A protein surface that mixes charged side chains with small nonpolar patches poses an awkward chemical problem: a binder must cover the nonpolar atoms closely while compensating any polar group that it takes out of water. Here the surface belonged to a bacterial L-rhamnose mutarotase, and the binder was a helical miniprotein of 75 residues. Nothing was measured: all structures were predicted, and each effect came from comparing modelled interfaces.

Target sequence: MIQKAFKMKLFEGKEEEYKKRHNEIWPDLVKELKSHGTSKYLIFYDKDTNILFSYIEMENEELWDEIAETDACKKWWAFMKDIMETNPDNSPISVELSNVFNLK

Starting binder sequence: HYYEELLELIIELWDELDTSDAENISSIALRIQDKSREIIEENGLSEDEQEELREDTSSVINLLFDFYLEAIERN

Here is the predicted structure of the unmutated complex.
Amino acid sequence: MIQKAFKMKLFEGKEEEYKKRHNEIWPDLVKELKSHGTSKYLIFYDKDTNILFSYIEMENEELWDEIAETDACKKWWAFMKDIMETNPDNSPISVELSNVFNLK
Amino acid sequence: HYYEELLELIIELWDELDTSDAENISSIALRIQDKSREIIEENGLSEDEQEELREDTSSVINLLFDFYLEAIERN
């Protein structure tokens, strides 16, 4: 099981809209996440900095990377881009975080 | 009946749709999503009714984002 964490940036004042959109997450996106081996996906928000922190558990890294090529993901990114910082291809601007400790 | 509210909004927004304008398309999609949320919150729908409405809403939005993807590829 592979564990990854990322940070992303939400536009100021958009926390409630971010939560509402994820409560209404599109079935096609959920299908792609699960079919590509995603077993856990948590997103945390720090309102002082507008930073979103995601934690993901996945079966393998290549399957995770393939989600970005799906229409479901591209459409979701386009839908979300008006409330968060994105690259030109609509993907969230994100930085992978280093895992520095696991308590067993 | 609550389907009629959503259908009426979709028909009105279809007249505003410009399939060459990605921002117009995404604005329309957001308005449809917002209406669906409003219907769920204001009408006491059962879990089955909520799921059905969300599925129908997502089908319309999925079509709009097909146009969106084409629009950004042409520009």

The starting design could not be placed on the target with confidence. Each mutant was made from, and compared with, the best design so far, called the incumbent. Mutations always refer to the binder.

The first mutant changed L to F at position 69, in the third helix, and predicted binding was reduced. An aromatic ring offers more surface than a leucine, but neither design had a reliable pose in which to judge its fit.

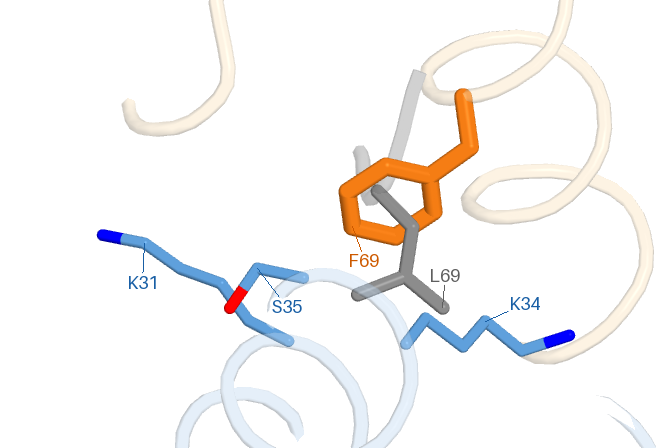
L to F at position 69 near target K31, K34 and S35, with the old binder laid onto the new pose; the old side chain is gray, the new one orange and the target's residues blue. Only one of the repeated predictions is pictured each time, with dashes for its possible hydrogen bonds; the text goes by what most predictions agree on, which may be fewer bonds.

Changing S to N at position 58 together with N to S at position 62 made the modelled interface deteriorate. The pair moved an amide one turn along the third helix. Placement remained uncertain, and the two effects could not be separated.

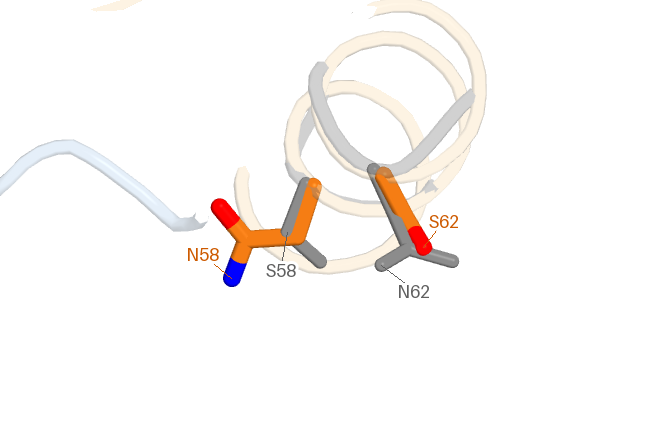
S to N at position 58 and N to S at position 62, with the old binder laid onto the new pose and no target residue close enough to draw.

A to L at position 22, in the second helix, was computed to be unfavorable. It added nonpolar surface, but no defined binding arrangement emerged.

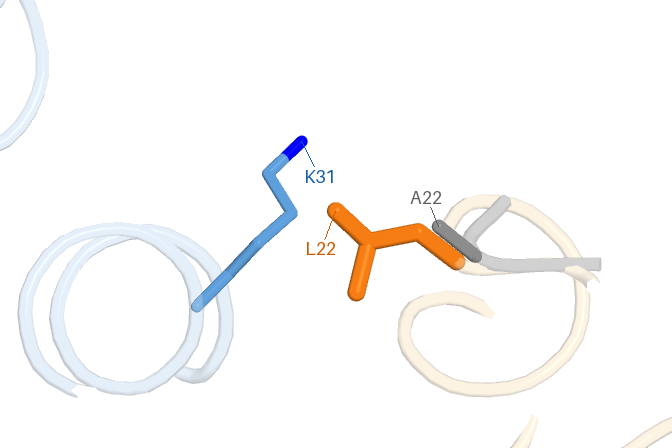
A to L at position 22 near target K31, with the old binder laid onto the new pose.

With R to E at position 54, predicted binding was reduced. This reversed a charge on the third helix, but without a trustworthy pose the result could not be traced to any target charge.

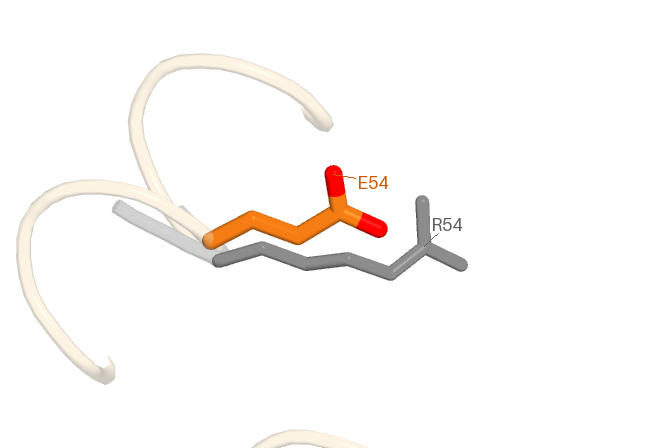
R to E at position 54, with the old binder laid onto the new pose and no target residue close enough to draw.

The modelled interface deteriorated with Y to R at position 68. A flexible cation replaced an aromatic ring on the third helix, and the binder still had no settled position.

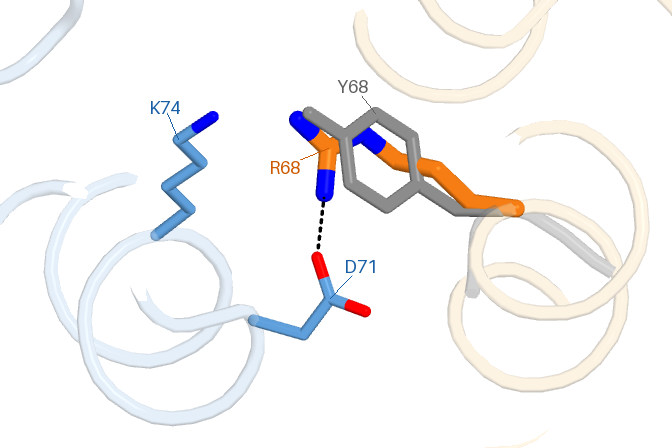
Y to R at position 68 near target D71 and K74, with the old binder laid onto the new pose.

A to R at position 71 was also computed to be unfavorable. The added positive charge near the end of the third helix left the pose unresolved, so no contact could explain the result. The starting design remained the incumbent.

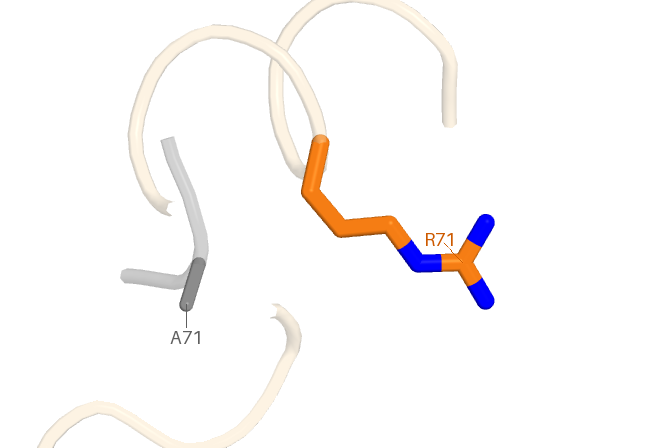
A to R at position 71, with the old binder laid onto the new pose and no target residue close enough to draw.

The next mutant combined A to L at position 22 with S to N at position 58, and predicted binding was greatly improved. A confident pose appeared. Binder L22 lay against target A78 and K81, a suitable setting for leucine because lysine has a nonpolar stem beneath its charge. Binder N58 rested on target P27 and hydrogen bonded to D28. Since L22 had not helped alone, the two mutations may have cooperated by holding separate parts of the site, although N58 was never tested by itself in the starting design. Both were carried forward.

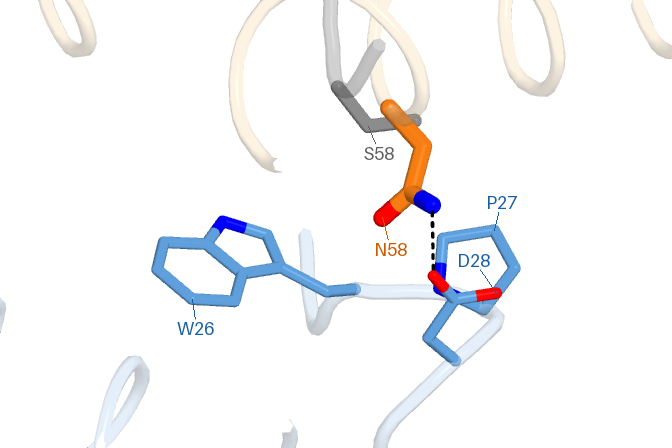
S to N at position 58, with target W26, P27 and D28.

When N to S at position 58 was paired with L to F at position 69, the modelled interface deteriorated sharply. In the incumbent, N58 had engaged target P27 and D28, while L69 had touched target D71 and K75. The mutant could no longer be placed reliably. Serine may have been too short to replace the amide, but this comparison alone could not apportion the loss.

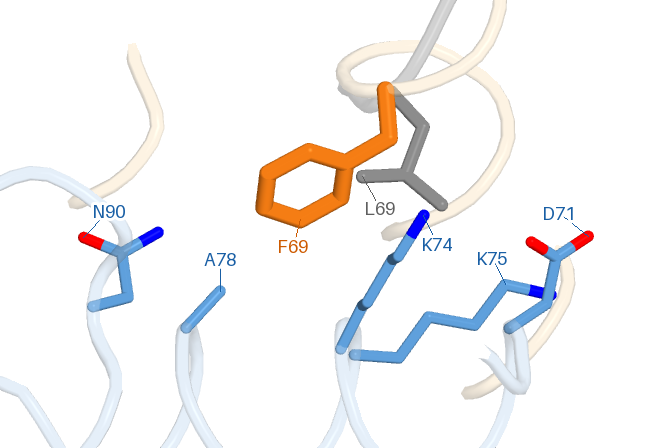
L to F at position 69 near target D71, K74, K75, A78 and N90, with the mutant laid onto the earlier design's pose.

L to F at position 69, made alone in the same incumbent, was computed to be strongly favorable. Where leucine had met target D71 and K75, the ring covered K74, K75 and A78, probably finding a good nonpolar bed in the lysine stems and alanine methyl group. Binder A29 gained contact with target F79, and N58 bonded to the backbone of D28. Binder D66 was no longer close to the like charge of target D71, although binder E55 approached target D28 and binder Y68 left A78.

This mutant became the incumbent. It differed from the preceding one only at position 58, which assigned that earlier loss to the serine. The same phenylalanine had been unfavorable in the starting design, suggesting that it helped only once other residues held the binder in place.

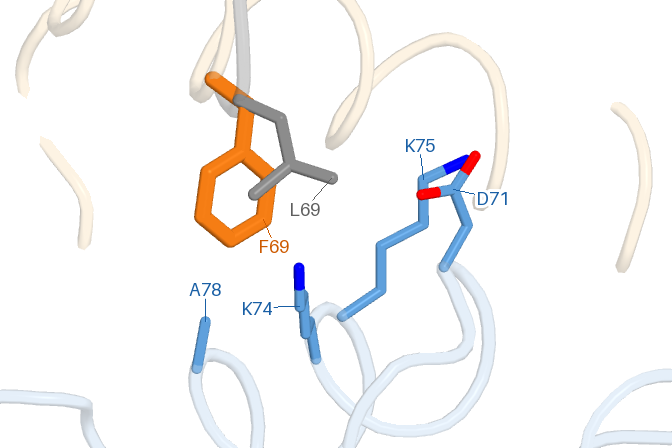
L to F at position 69, with target D71, K74, K75 and A78.

Predicted binding was greatly reduced by N to S at position 62. Binder N62 had made a backbone hydrogen bond to target K75, whereas S62 bonded to target K34 instead. Binder R37 lost its packing against target E24, and F69 lost A78. Serine retains the same backbone, so the asparagine side chain presumably helped to position the third helix. This substitution may also have handicapped the earlier double mutant that contained it.

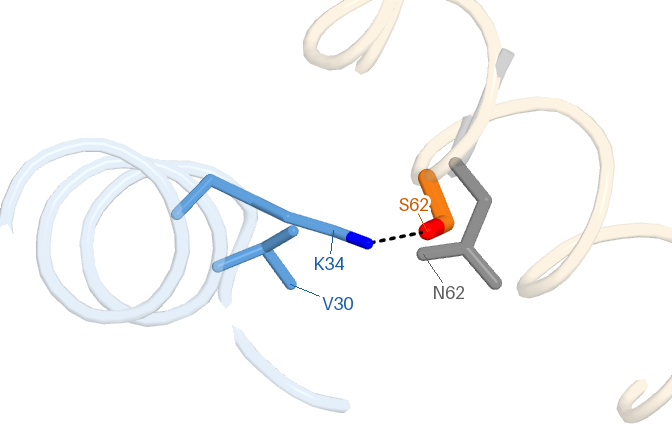
N to S at position 62 near target V30 and K34, with the old binder laid onto the new pose.

With I to A at position 10, in the first helix, the modelled interface improved. Neither side chain touched the target consistently. Elsewhere, binder S26 gained a hydrogen bond to the backbone of target F79, and binder E23 settled against target D82 despite their like charges. Packing of binder R37 on E24 and of F69 on K74 was lost. The smaller residue may have let the helices readjust, but the contacts gave no direct explanation. A10 was carried forward.

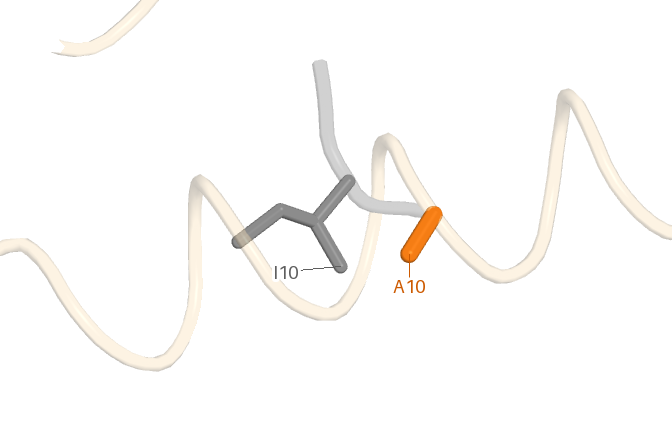
I to A at position 10, with no target residue close enough to draw.

L to I at position 22 together with D to I at position 34, both in the second helix, was computed to be strongly unfavorable. I22 kept target A78 but lost K81, and I34 had no steady contact where D34 had formed a salt bridge with target K20. The pose shifted, removing the contacts of binder E23 with D82 and the bond from S26 to F79. Either isoleucine's branching near the backbone at position 22 or the lost charge at position 34 could have been responsible.

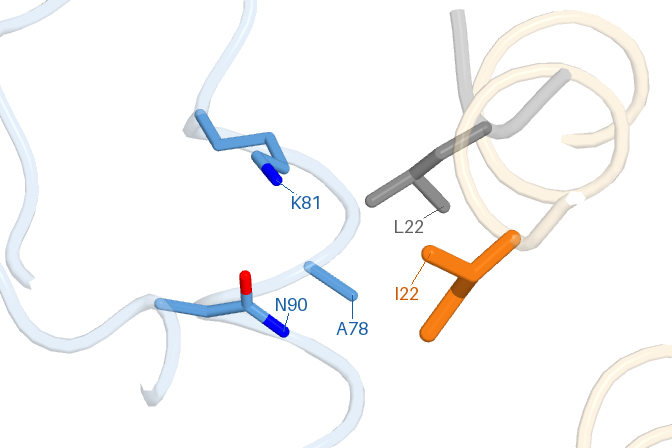
L to I at position 22, with target A78, K81 and N90.

F to M at position 69 reduced predicted binding. Methionine retained target K75 but not A78, and the accompanying relief of the like-charge approach between binder E23 and target D82 did not compensate. Leucine had also missed A78, suggesting that a broad ring spanned this patch better than either aliphatic chain.

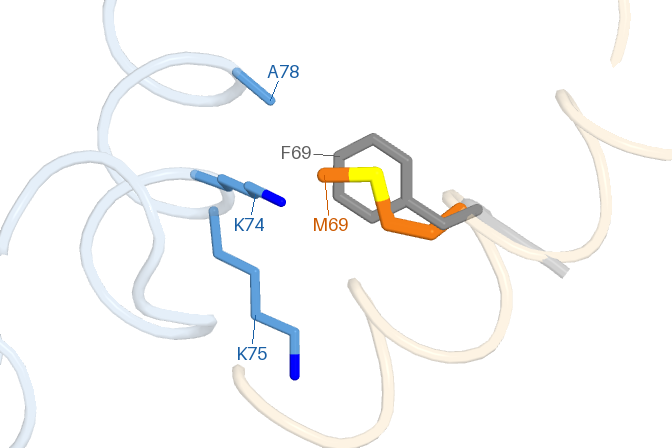
F to M at position 69, with target K74, K75 and A78.

The modelled interface deteriorated markedly with F to L at position 65, in the third helix. Binder F65 had packed among target W26, K75, A78 and F79. Leucine reached only W26 and K75, apparently leaving this largely nonpolar patch underfilled. Binder D66 also drew near the like charge of target D71, while E23 moved away from D82.

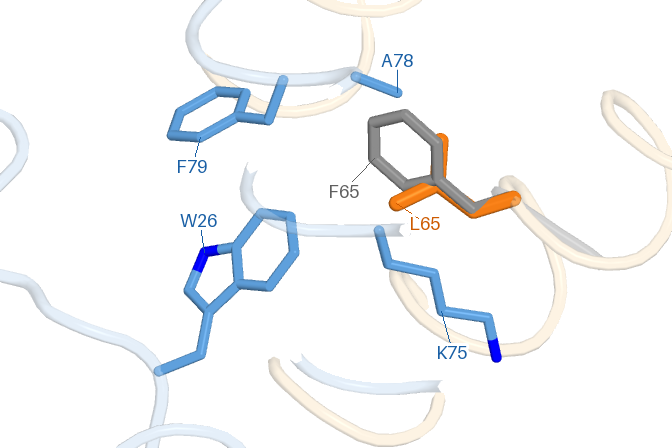
F to L at position 65, with target W26, K75, A78 and F79.

E to D at position 55 left predicted binding essentially unchanged, and the incumbent was kept. On the third helix, E55 had packed on target P27 and formed a salt bridge with K31, while lying near the acidic D28. The shorter aspartate only grazed P27. The attraction and repulsion may have roughly cancelled, or both may have been weak in an exposed location.

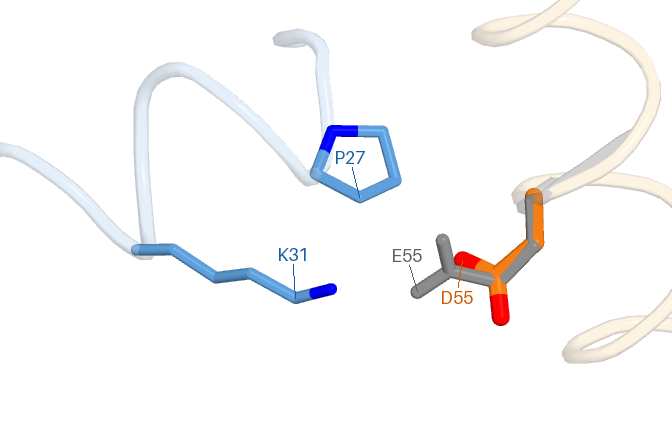
E to D at position 55, with target P27 and K31.

F to W at position 65 was computed to be strongly unfavorable. Tryptophan still touched target W26, K75, A78 and F79, but the backbone hydrogen bond from binder N62 to K75 disappeared. The larger ring may have nudged the helix out of place. Taken with the leucine result, this pointed to a requirement for shape as well as hydrophobicity.

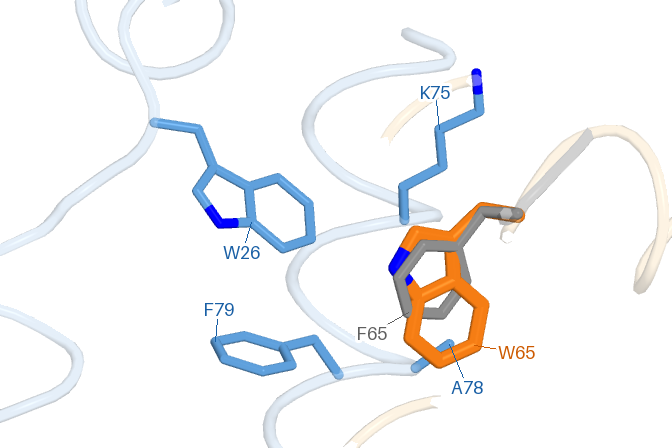
F to W at position 65, with target W26, K75, A78 and F79.

Combining N to V at position 62 with F to L at position 65 greatly reduced predicted binding. In the incumbent, N62 had hydrogen bonded to target D28 as well as K75, and F65 had covered the patch around W26 and F79. The mutant had no dependable pose. Valine cannot hydrogen bond through its side chain, which plausibly compounded the loss already seen with L65 alone.

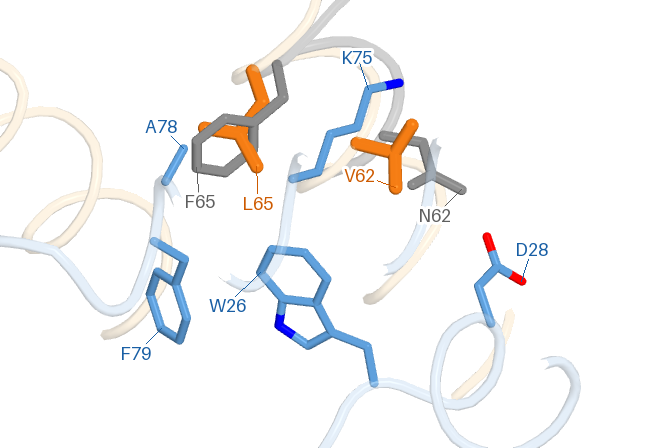
N to V at position 62 and F to L at position 65, with target W26, D28, K75, A78 and F79.

The best design overall carried I to A at position 10, A to L at position 22, S to N at position 58 and L to F at position 69. Its modelled interface was confident and greatly improved over the start.

Final binder sequence: HYYEELLELAIELWDELDTSDLENISSIALRIQDKSREIIEENGLSEDEQEELREDTNSVINLLFDFYFEAIERN

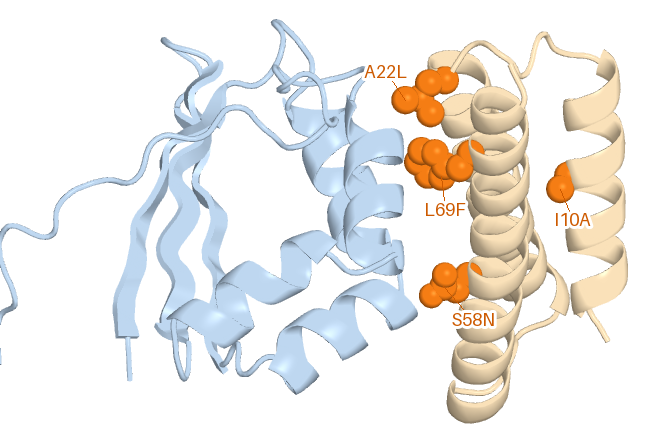
The final complex, with the target in pale blue, the binder in pale orange and the side chains that differ from the start as orange spheres.

Overall, the predictions favored a closely fitted nonpolar centre with hydrogen bonds beside it. Target W26, K75, A78 and F79 were best served by phenylalanine at binder position 65, and K75 and A78 by another at position 69. Leucine at position 22 extended the coverage to K81, and asparagines at positions 58 and 62 engaged the region around target D28. Alanine was preferred to isoleucine at position 10, away from the interface.

Further support in the model, not tested individually, came from binder I61 on target W26, from S26, A29 and L30 on target F79, and from Q33 bonding to target E24 and W26. Salt bridges joined binder D34, R37 and D66 to target K20, E24 and K75, respectively, while position 55 accepted either acid. The predictions argued against a smaller or larger hydrophobic residue at position 65, aliphatic residues at position 69, serine at position 58 or 62, and isoleucines together at positions 22 and 34.